Scientist: The starting minibinder is SLDNFDFSPYDLDDPDERAFLIAQIEEMLAFVQAMPDGAPIPFSKMSKKEVIIVLKSILRQAKS

Its target is a YbjN domain-containing protein from Coriobacteriaceae: MYQNSIQLMQSMREAGIEHRSDTPLDDENLIDTIRVGWSGASLPATVILFRVNDRGAHLEVEELGRVAPGLRAQALELVNALNGSYRWITFVVEDDGRIACSSDVFMVPEVAGLFGIAAMGRMFDTLDEVYPRLLRVLA

Here is the predicted structure of the unmutated complex.
């Protein structure tokens, strides 16, 4: 397990943030995976997946919902507008109609918790803000 | 140590990697600086002043 992952999870425990690791603590891996769930005022229960290594983390939500039939063009226009408005979060419409998002974050062990948890907070806050617009194109 | 951050996973001679690193650190520094002086830093045991010192040191090393 990477030191970035160990420090991130320690910061999560200290902050009372419930999380689950799929990577055994004593194993060497190419990447460590950590899951955090949250729901907001508009955002339903949603899981952010952290993919962590020695350079930082890739945060992603694999599925925010599926595009309603006949609305793919509208979903692409919305995602394009969101990507123009939010510097640190990238939204995509996948070939199978899922809407997903991701963000890359810098980490070194000394500040892995600060950067990782702040990036997660930014992603959940953004998702809670924009989810009503996503609903207009979701099934 | 504040002066010994390990940047070895990054290629700081690559201008895109260096710019990404600097932008992330600068945004975090601005976020922390905007917090109230007496507020606890979320997700860290360090004080606001200590976090700013650490971030400025990391930023200085990333720009060097």
């Amino acid at each position: 397990m990477y030191q970035n992952s160990i420090q991130l999870m320690q910061s999560m425990r200290e902050a009372g943030i419930e999380h689950r690791s799929d990577t055994p603590l004593d194993d060497e891996n190419l990447i460590d995976t950590i899951r955090v769930g949250w729901s907001g005022a508009s955002l339903p229960a949603t899981v952010i997946l952290f993919r962590v290594n020695d350079r930082g983390a890739h945060l992603e939500v694999e599925e925010l919902g599926r595009v309603a039939p006949g609305l793919r063009a509208q979903a692409l226009e919305l995602v394009n507008a969101l990507n123009g408005s939010y510097r640190w979060i990238t939204f995509v419409v996948e070939d199978d109609g899922r809407i997903a998002c991701s963000s890359d974050v810098f980490m070194v062990p000394e500040v892995a918790g600060l950067f990782g948890i702040a990036a997660m907070g930014r992603m959940f806050d953004t998702l809670d803000e924009v989810y009503p617009r996503l609903l207009r194109v979701l099934a | 140590s504040l002066d010994n951050f390990d940047f070895s996973p990054y290629d700081l001679d690559d201008p895109d990697e260096r710019a990404f690193l600097i932008a992330q650190i600068e945004e975090m520094l601005a976020f922390v600086q905007a917090m109230p002086d007496g507020a606890p830093i979320p997700f860290s045991k360090m004080s606001k002043k200590e976090v700013i010192i650490v971030l400025k040191s990391i930023l200085r090393q990333a720009k060097s």

How does the binder sit?

Colleague: All structures and binding effects here are computed predictions, not experimental measurements. The binder's first helix lies across target Trp88, strand residues Asp104 and Phe106, and helical Leu114 and Phe115. Its second helix also meets Phe106 and Phe115, while its loops reach target Arg55, Glu14 and Ile117.

Scientist: What does L55F+S57N do? Binder Leu55 touches target Phe115, while Ser57 has no steady partner.

Colleague: It ranks about the same, so the start remains the working design. Phe55 reaches target Leu114 and Phe115, suggesting room for a larger hydrophobic group.

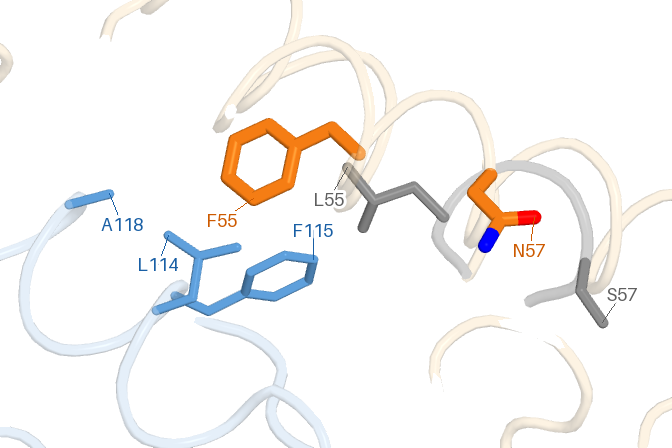
L55F+S57N near Leu114, Phe115 and Ala118, with old side chains gray, new ones orange and target residues blue. Throughout, dashed lines are the polar contacts of just the one model drawn; the text goes by what most predictions agree on, which may be fewer bonds.

Scientist: And F7Y+L55K, changing residues against target Phe106 and Phe115, respectively?

Colleague: That ranks worse, with no reliable placement. Burying lysine's charge may be costly, but neither mutation is isolated.

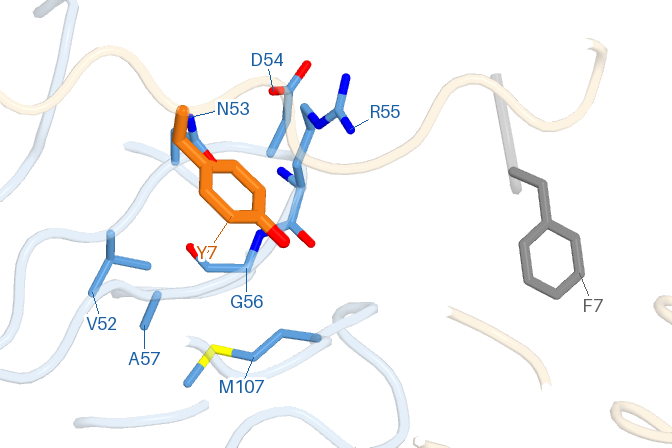
F7Y overlaid on the earlier pose, near target Asp54, Arg55 and Met107.

Scientist: Tyr10 touches target Arg55 and Phe106, hydrogen-bonding to the Arg55 backbone. What about Y10F?

Colleague: A large predicted gain makes this the working design. The binder shifts, setting Phe10 against target Val105 and Phe106, and Ile41 against target Leu114. Losing the hydroxyl probably lets the ring settle into less polar surroundings.

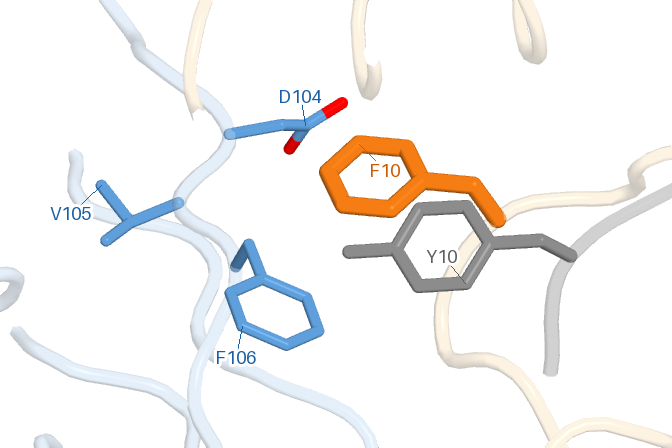
Y10F near target Asp104, Val105 and Phe106, with the old binder overlaid on the new pose.

Scientist: Next is Q24V+V32M. Gln24 touches target Trp88 and Phe115 and hydrogen-bonds to the Asp104 and Phe106 backbone; Val32 grazes target Leu114.

Colleague: It ranks far lower, without a dependable pose. Valine's side chain cannot make those bonds, though Met32 may contribute too.

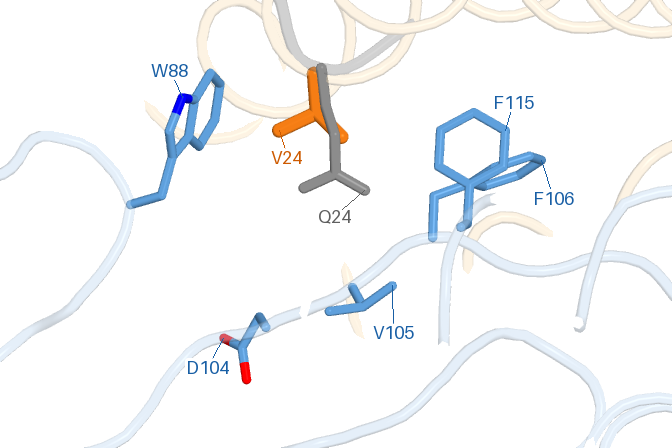
Q24V overlaid on the earlier pose, near target Trp88, Asp104 and Phe106.

Scientist: And Q24K alone, at that same strand contact?

Colleague: Also far worse, with placement uncertain. Glutamine's amide both donates and accepts hydrogen bonds. Lysine only donates and adds charge, which probably suits this backbone poorly.

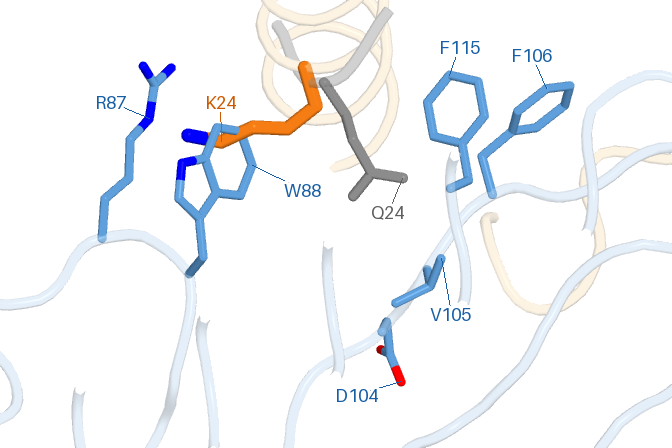
Q24K overlaid on the earlier pose, near target Arg87, Asp104 and Phe106.

Scientist: How about F10W+E27R? Phe10 meets target Val105 and Phe106; Glu27 hydrogen-bonds to target Trp88 and forms a salt bridge with Arg122.

Colleague: The pair is predicted to be severely damaging, and no clear pose emerges. Tryptophan may crowd the strand, or arginine may repel target Arg122.

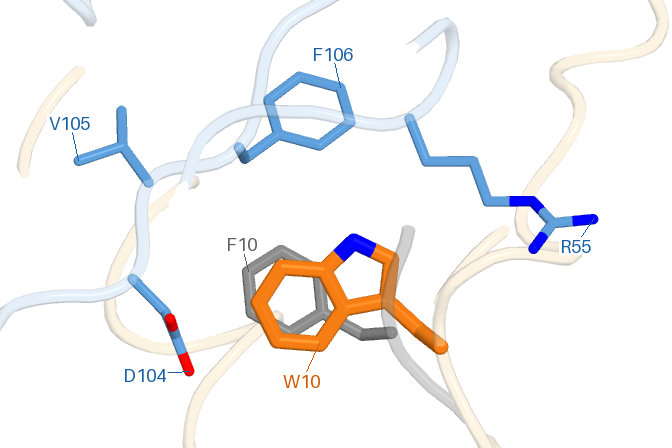
F10W overlaid on the earlier pose, near target Arg55, Val105 and Phe106.

Scientist: P9N+F10Y replaces that same phenylalanine, plus the proline against target Arg55. What happens?

Colleague: It ranks lower. The binder shifts, Tyr10 returns to target Arg55 while keeping Phe106, and Asn9 only brushes that arginine. This fits the earlier preference for phenylalanine, although Asn9 may share responsibility.

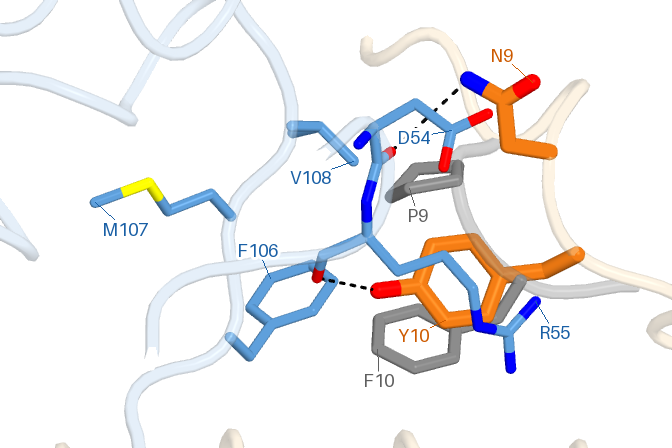
P9N+F10Y near target Arg55 and Phe106, with the old binder overlaid on the new pose.

Scientist: And P9N+A23G? Pro9 rests on target Arg55, and Ala23 skims target Arg87 and Trp88.

Colleague: A predicted loss, although Asn9 hydrogen-bonds to target Asp104. Removing proline and putting glycine in a helix both add flexibility, which may outweigh that bond.

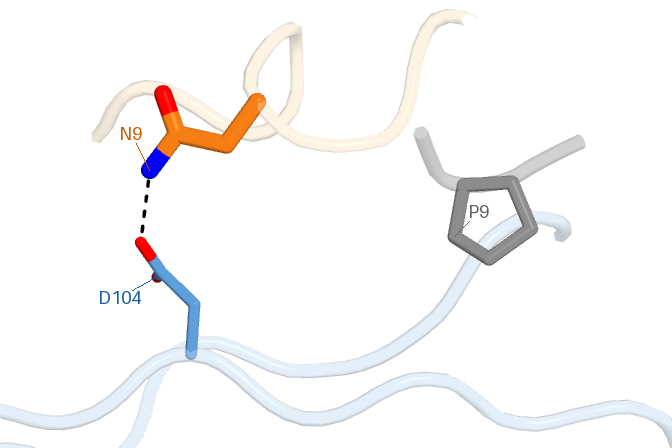
P9N near target Asp104, with the old binder overlaid on the new pose.

Scientist: Ile25 only lightly touches target Phe106 and Phe115. How does I25V fare?

Colleague: It ranks better and is carried forward. Val25 nestles against both rings, and binder Leu2 reaches target Leu49 and Arg51. The smaller side chain may let the helix seat more closely.

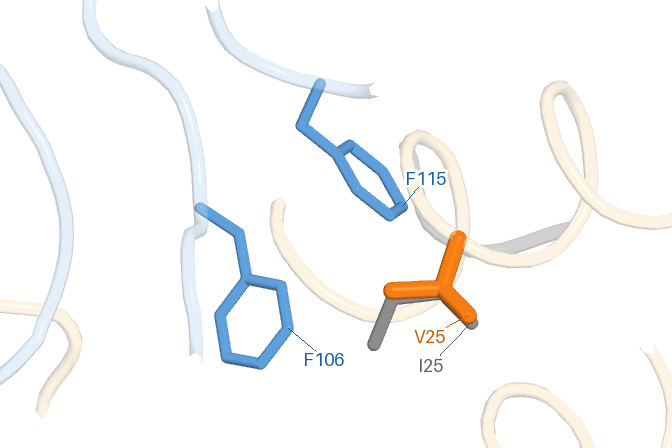
I25V beside target Phe106 and Phe115.

Scientist: Q24I+M46T? Gln24 still bonds to the target strand, and Met46 touches target Glu110.

Colleague: That is a large predicted loss, with no trustworthy pose. Losing the amide again seems the likely cause, though Thr46 could matter.

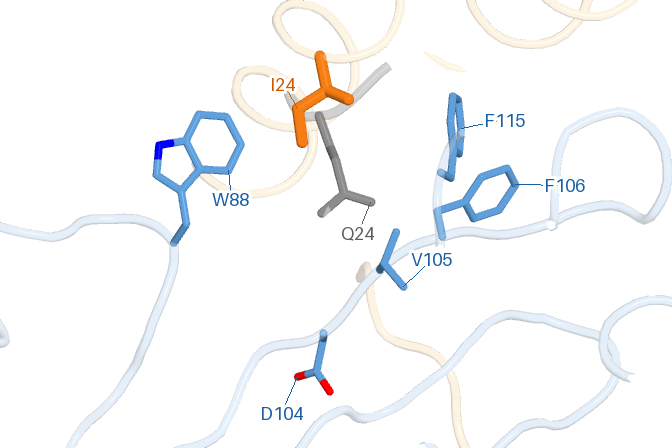
Q24I near target Trp88, Asp104 and Phe106.

Scientist: This round brings F10M+A23W. Phe10 now lies along target Asp104 to Phe106, while Ala23 grazes target Arg87 and Trp88.

Colleague: It ranks far worse. In a shifted pose, Trp23 presses against both neighbours, but Met10 keeps only target Phe106. Reduced strand coverage or added bulk could be responsible.

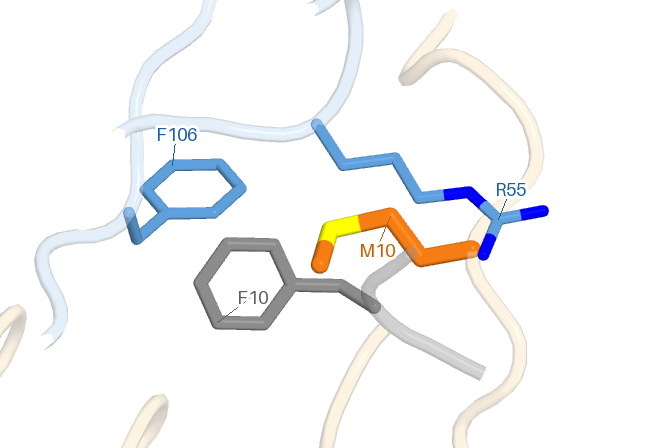
F10M near target Arg55 and Phe106, with the old binder overlaid on the new pose.

Scientist: What of I41V+M46L, loop residues touching target Leu114 and Glu110, respectively?

Colleague: The pair ranks higher and joins the working design. Both keep their partners, while binder Leu2 loses its contacts, so the contacts don't explain the gain.

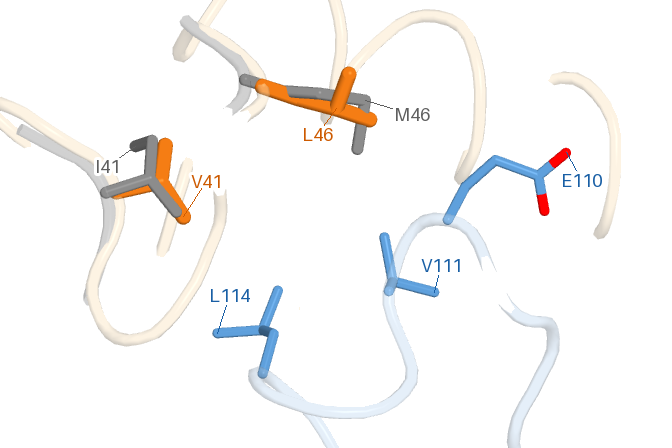
I41V+M46L near target Glu110, Val111 and Leu114.

Scientist: And P9I+I58K? Pro9 brushes target Asp104, and Ile58 rests on target Phe106.

Colleague: It is predicted to be tolerated, ranking about level, and isn't kept. Ile9 meets target Gly56, Ala57 and Asp104. Lys58 retains target Phe106, perhaps using its hydrocarbon stem while its charge stays exposed.

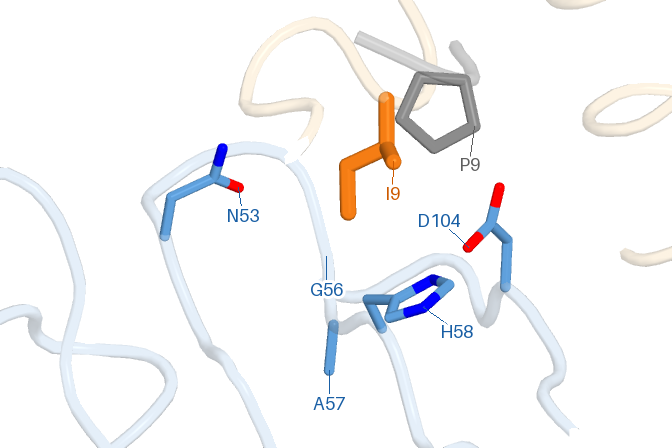
P9I near target Gly56, Ala57 and Asp104.

Scientist: What does L55V do where leucine meets target Phe115?

Colleague: It ranks far lower. Val55 still touches that ring, but binder Phe20 loses target Asp104 and binder Val25 loses target Phe106. Valine is shorter and less suited to helices than leucine or phenylalanine, so it may unsettle nearby packing.

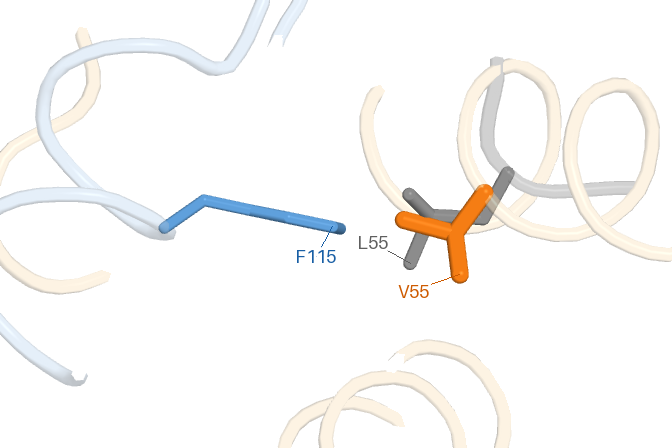
L55V beside target Phe115.

Scientist: And F43V? Phe43 covers target Ala15, Gly113 and Ile117, and its backbone hydrogen-bonds to Ser11 and Leu114.

Colleague: The predicted loss is large. Val43 keeps the Ser11 bond and touches target Leu114 and Ile117, but loses Ala15, Gly113 and the Leu114 bond. The ring apparently anchors the loop between two target helices.

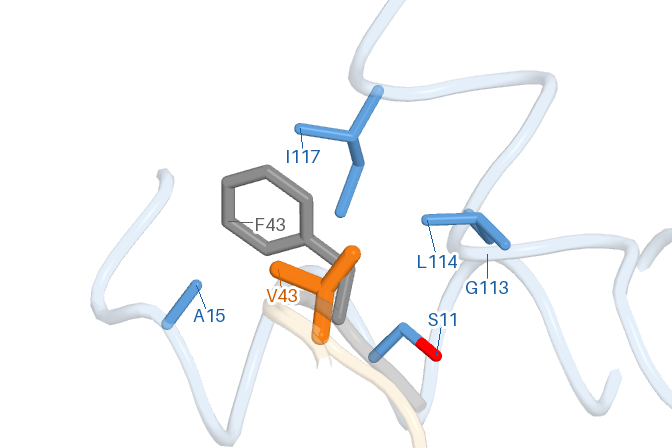
F43V among target Ser11, Ala15, Leu114 and Ile117.

Scientist: How about F5V+L21I? Phe5 now touches target Ile31, Arg51 and His58, while Leu21 meets target Phe106.

Colleague: It ranks better and becomes the working design. Val5 lies against target Val108 and Glu110, Ile21 keeps target Phe106, and binder Glu17 forms a salt bridge with target Arg55. Loop repositioning may help, but neither mutation can be credited alone.

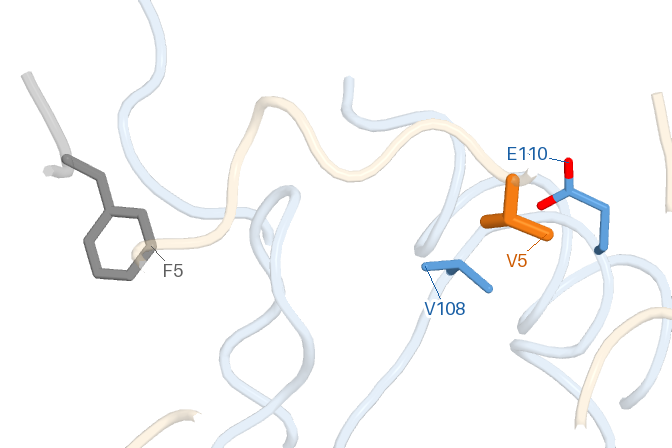
F5V near target Val108 and Glu110, with the old binder overlaid on the new pose.

Scientist: Q24R+F43V changes the glutamine bonded to the target strand and the ring against target Ala15 and Ile117. What follows?

Colleague: It ranks far worse. Arg24 touches target Phe106 without the strand bonds, and Val43 loses the backbone bond to target Leu114. Given earlier rounds, both probably contribute.

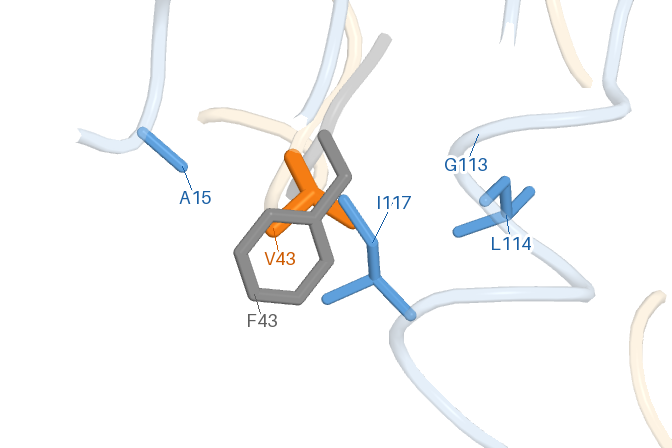
F43V near target Ala15, Leu114 and Ile117.

Scientist: And S47T, at a loop serine with no lasting target contact?

Colleague: The ranking is essentially unchanged, so serine stays. Thr47 finds no steady partner either, which probably explains it.

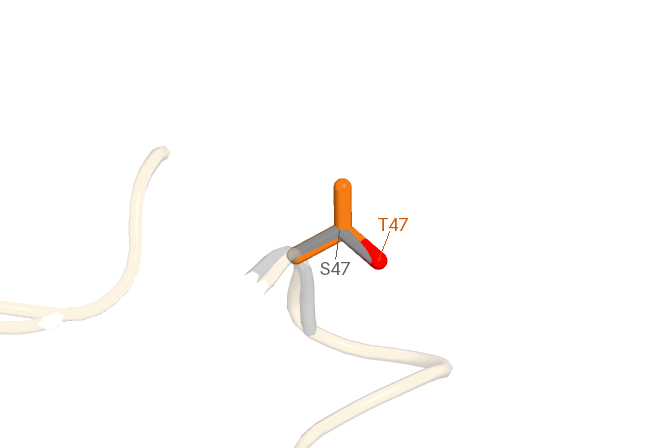
S47T, with no target residue close enough to draw.

Scientist: Which design ranks highest overall?

Colleague: The one carrying F5V+Y10F+L21I+I25V+I41V+M46L, which ranks far above the start and has a confidently predicted interface: SLDNVDFSPFDLDDPDERAFIIAQVEEMLAFVQAMPDGAPVPFSKLSKKEVIIVLKSILRQAKS

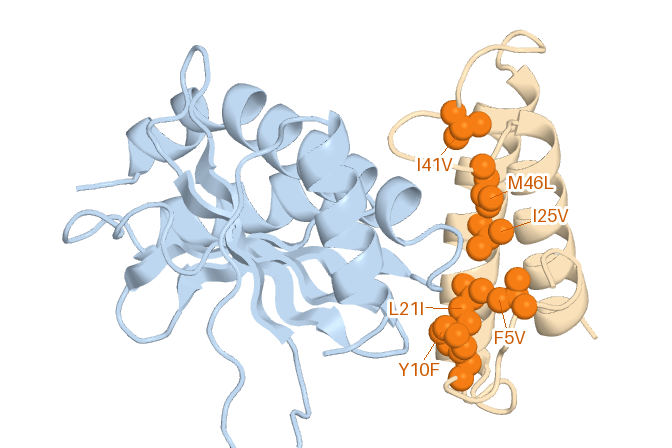
The final complex, with the target pale blue, the binder pale orange and side chains differing from the start as orange spheres.

Scientist: So what does this target want from a binder?

Colleague: The predictions favor hydrophobic packing around target Phe106 and Phe115, supplied by phenylalanine at binder position 10, compact valine at 25, and leucine or possibly phenylalanine at 55. They also favor binder Gln24, whose amide pairs with the target strand's backbone, and an aromatic ring at 43 against target Ala15 and Ile117. Around these, binder Glu17, Glu27 and Lys45 pair with target Arg55, Arg122 and Glu14, respectively, though no round isolates their value.

The predictions argue against replacing Gln24, shrinking 43 or 55 to valine, or restoring the hydroxyl at 10. Tryptophan or methionine at 10, glycine or tryptophan at 23, arginine at 27 and lysine at 55 also look risky, but that evidence comes only from paired mutations.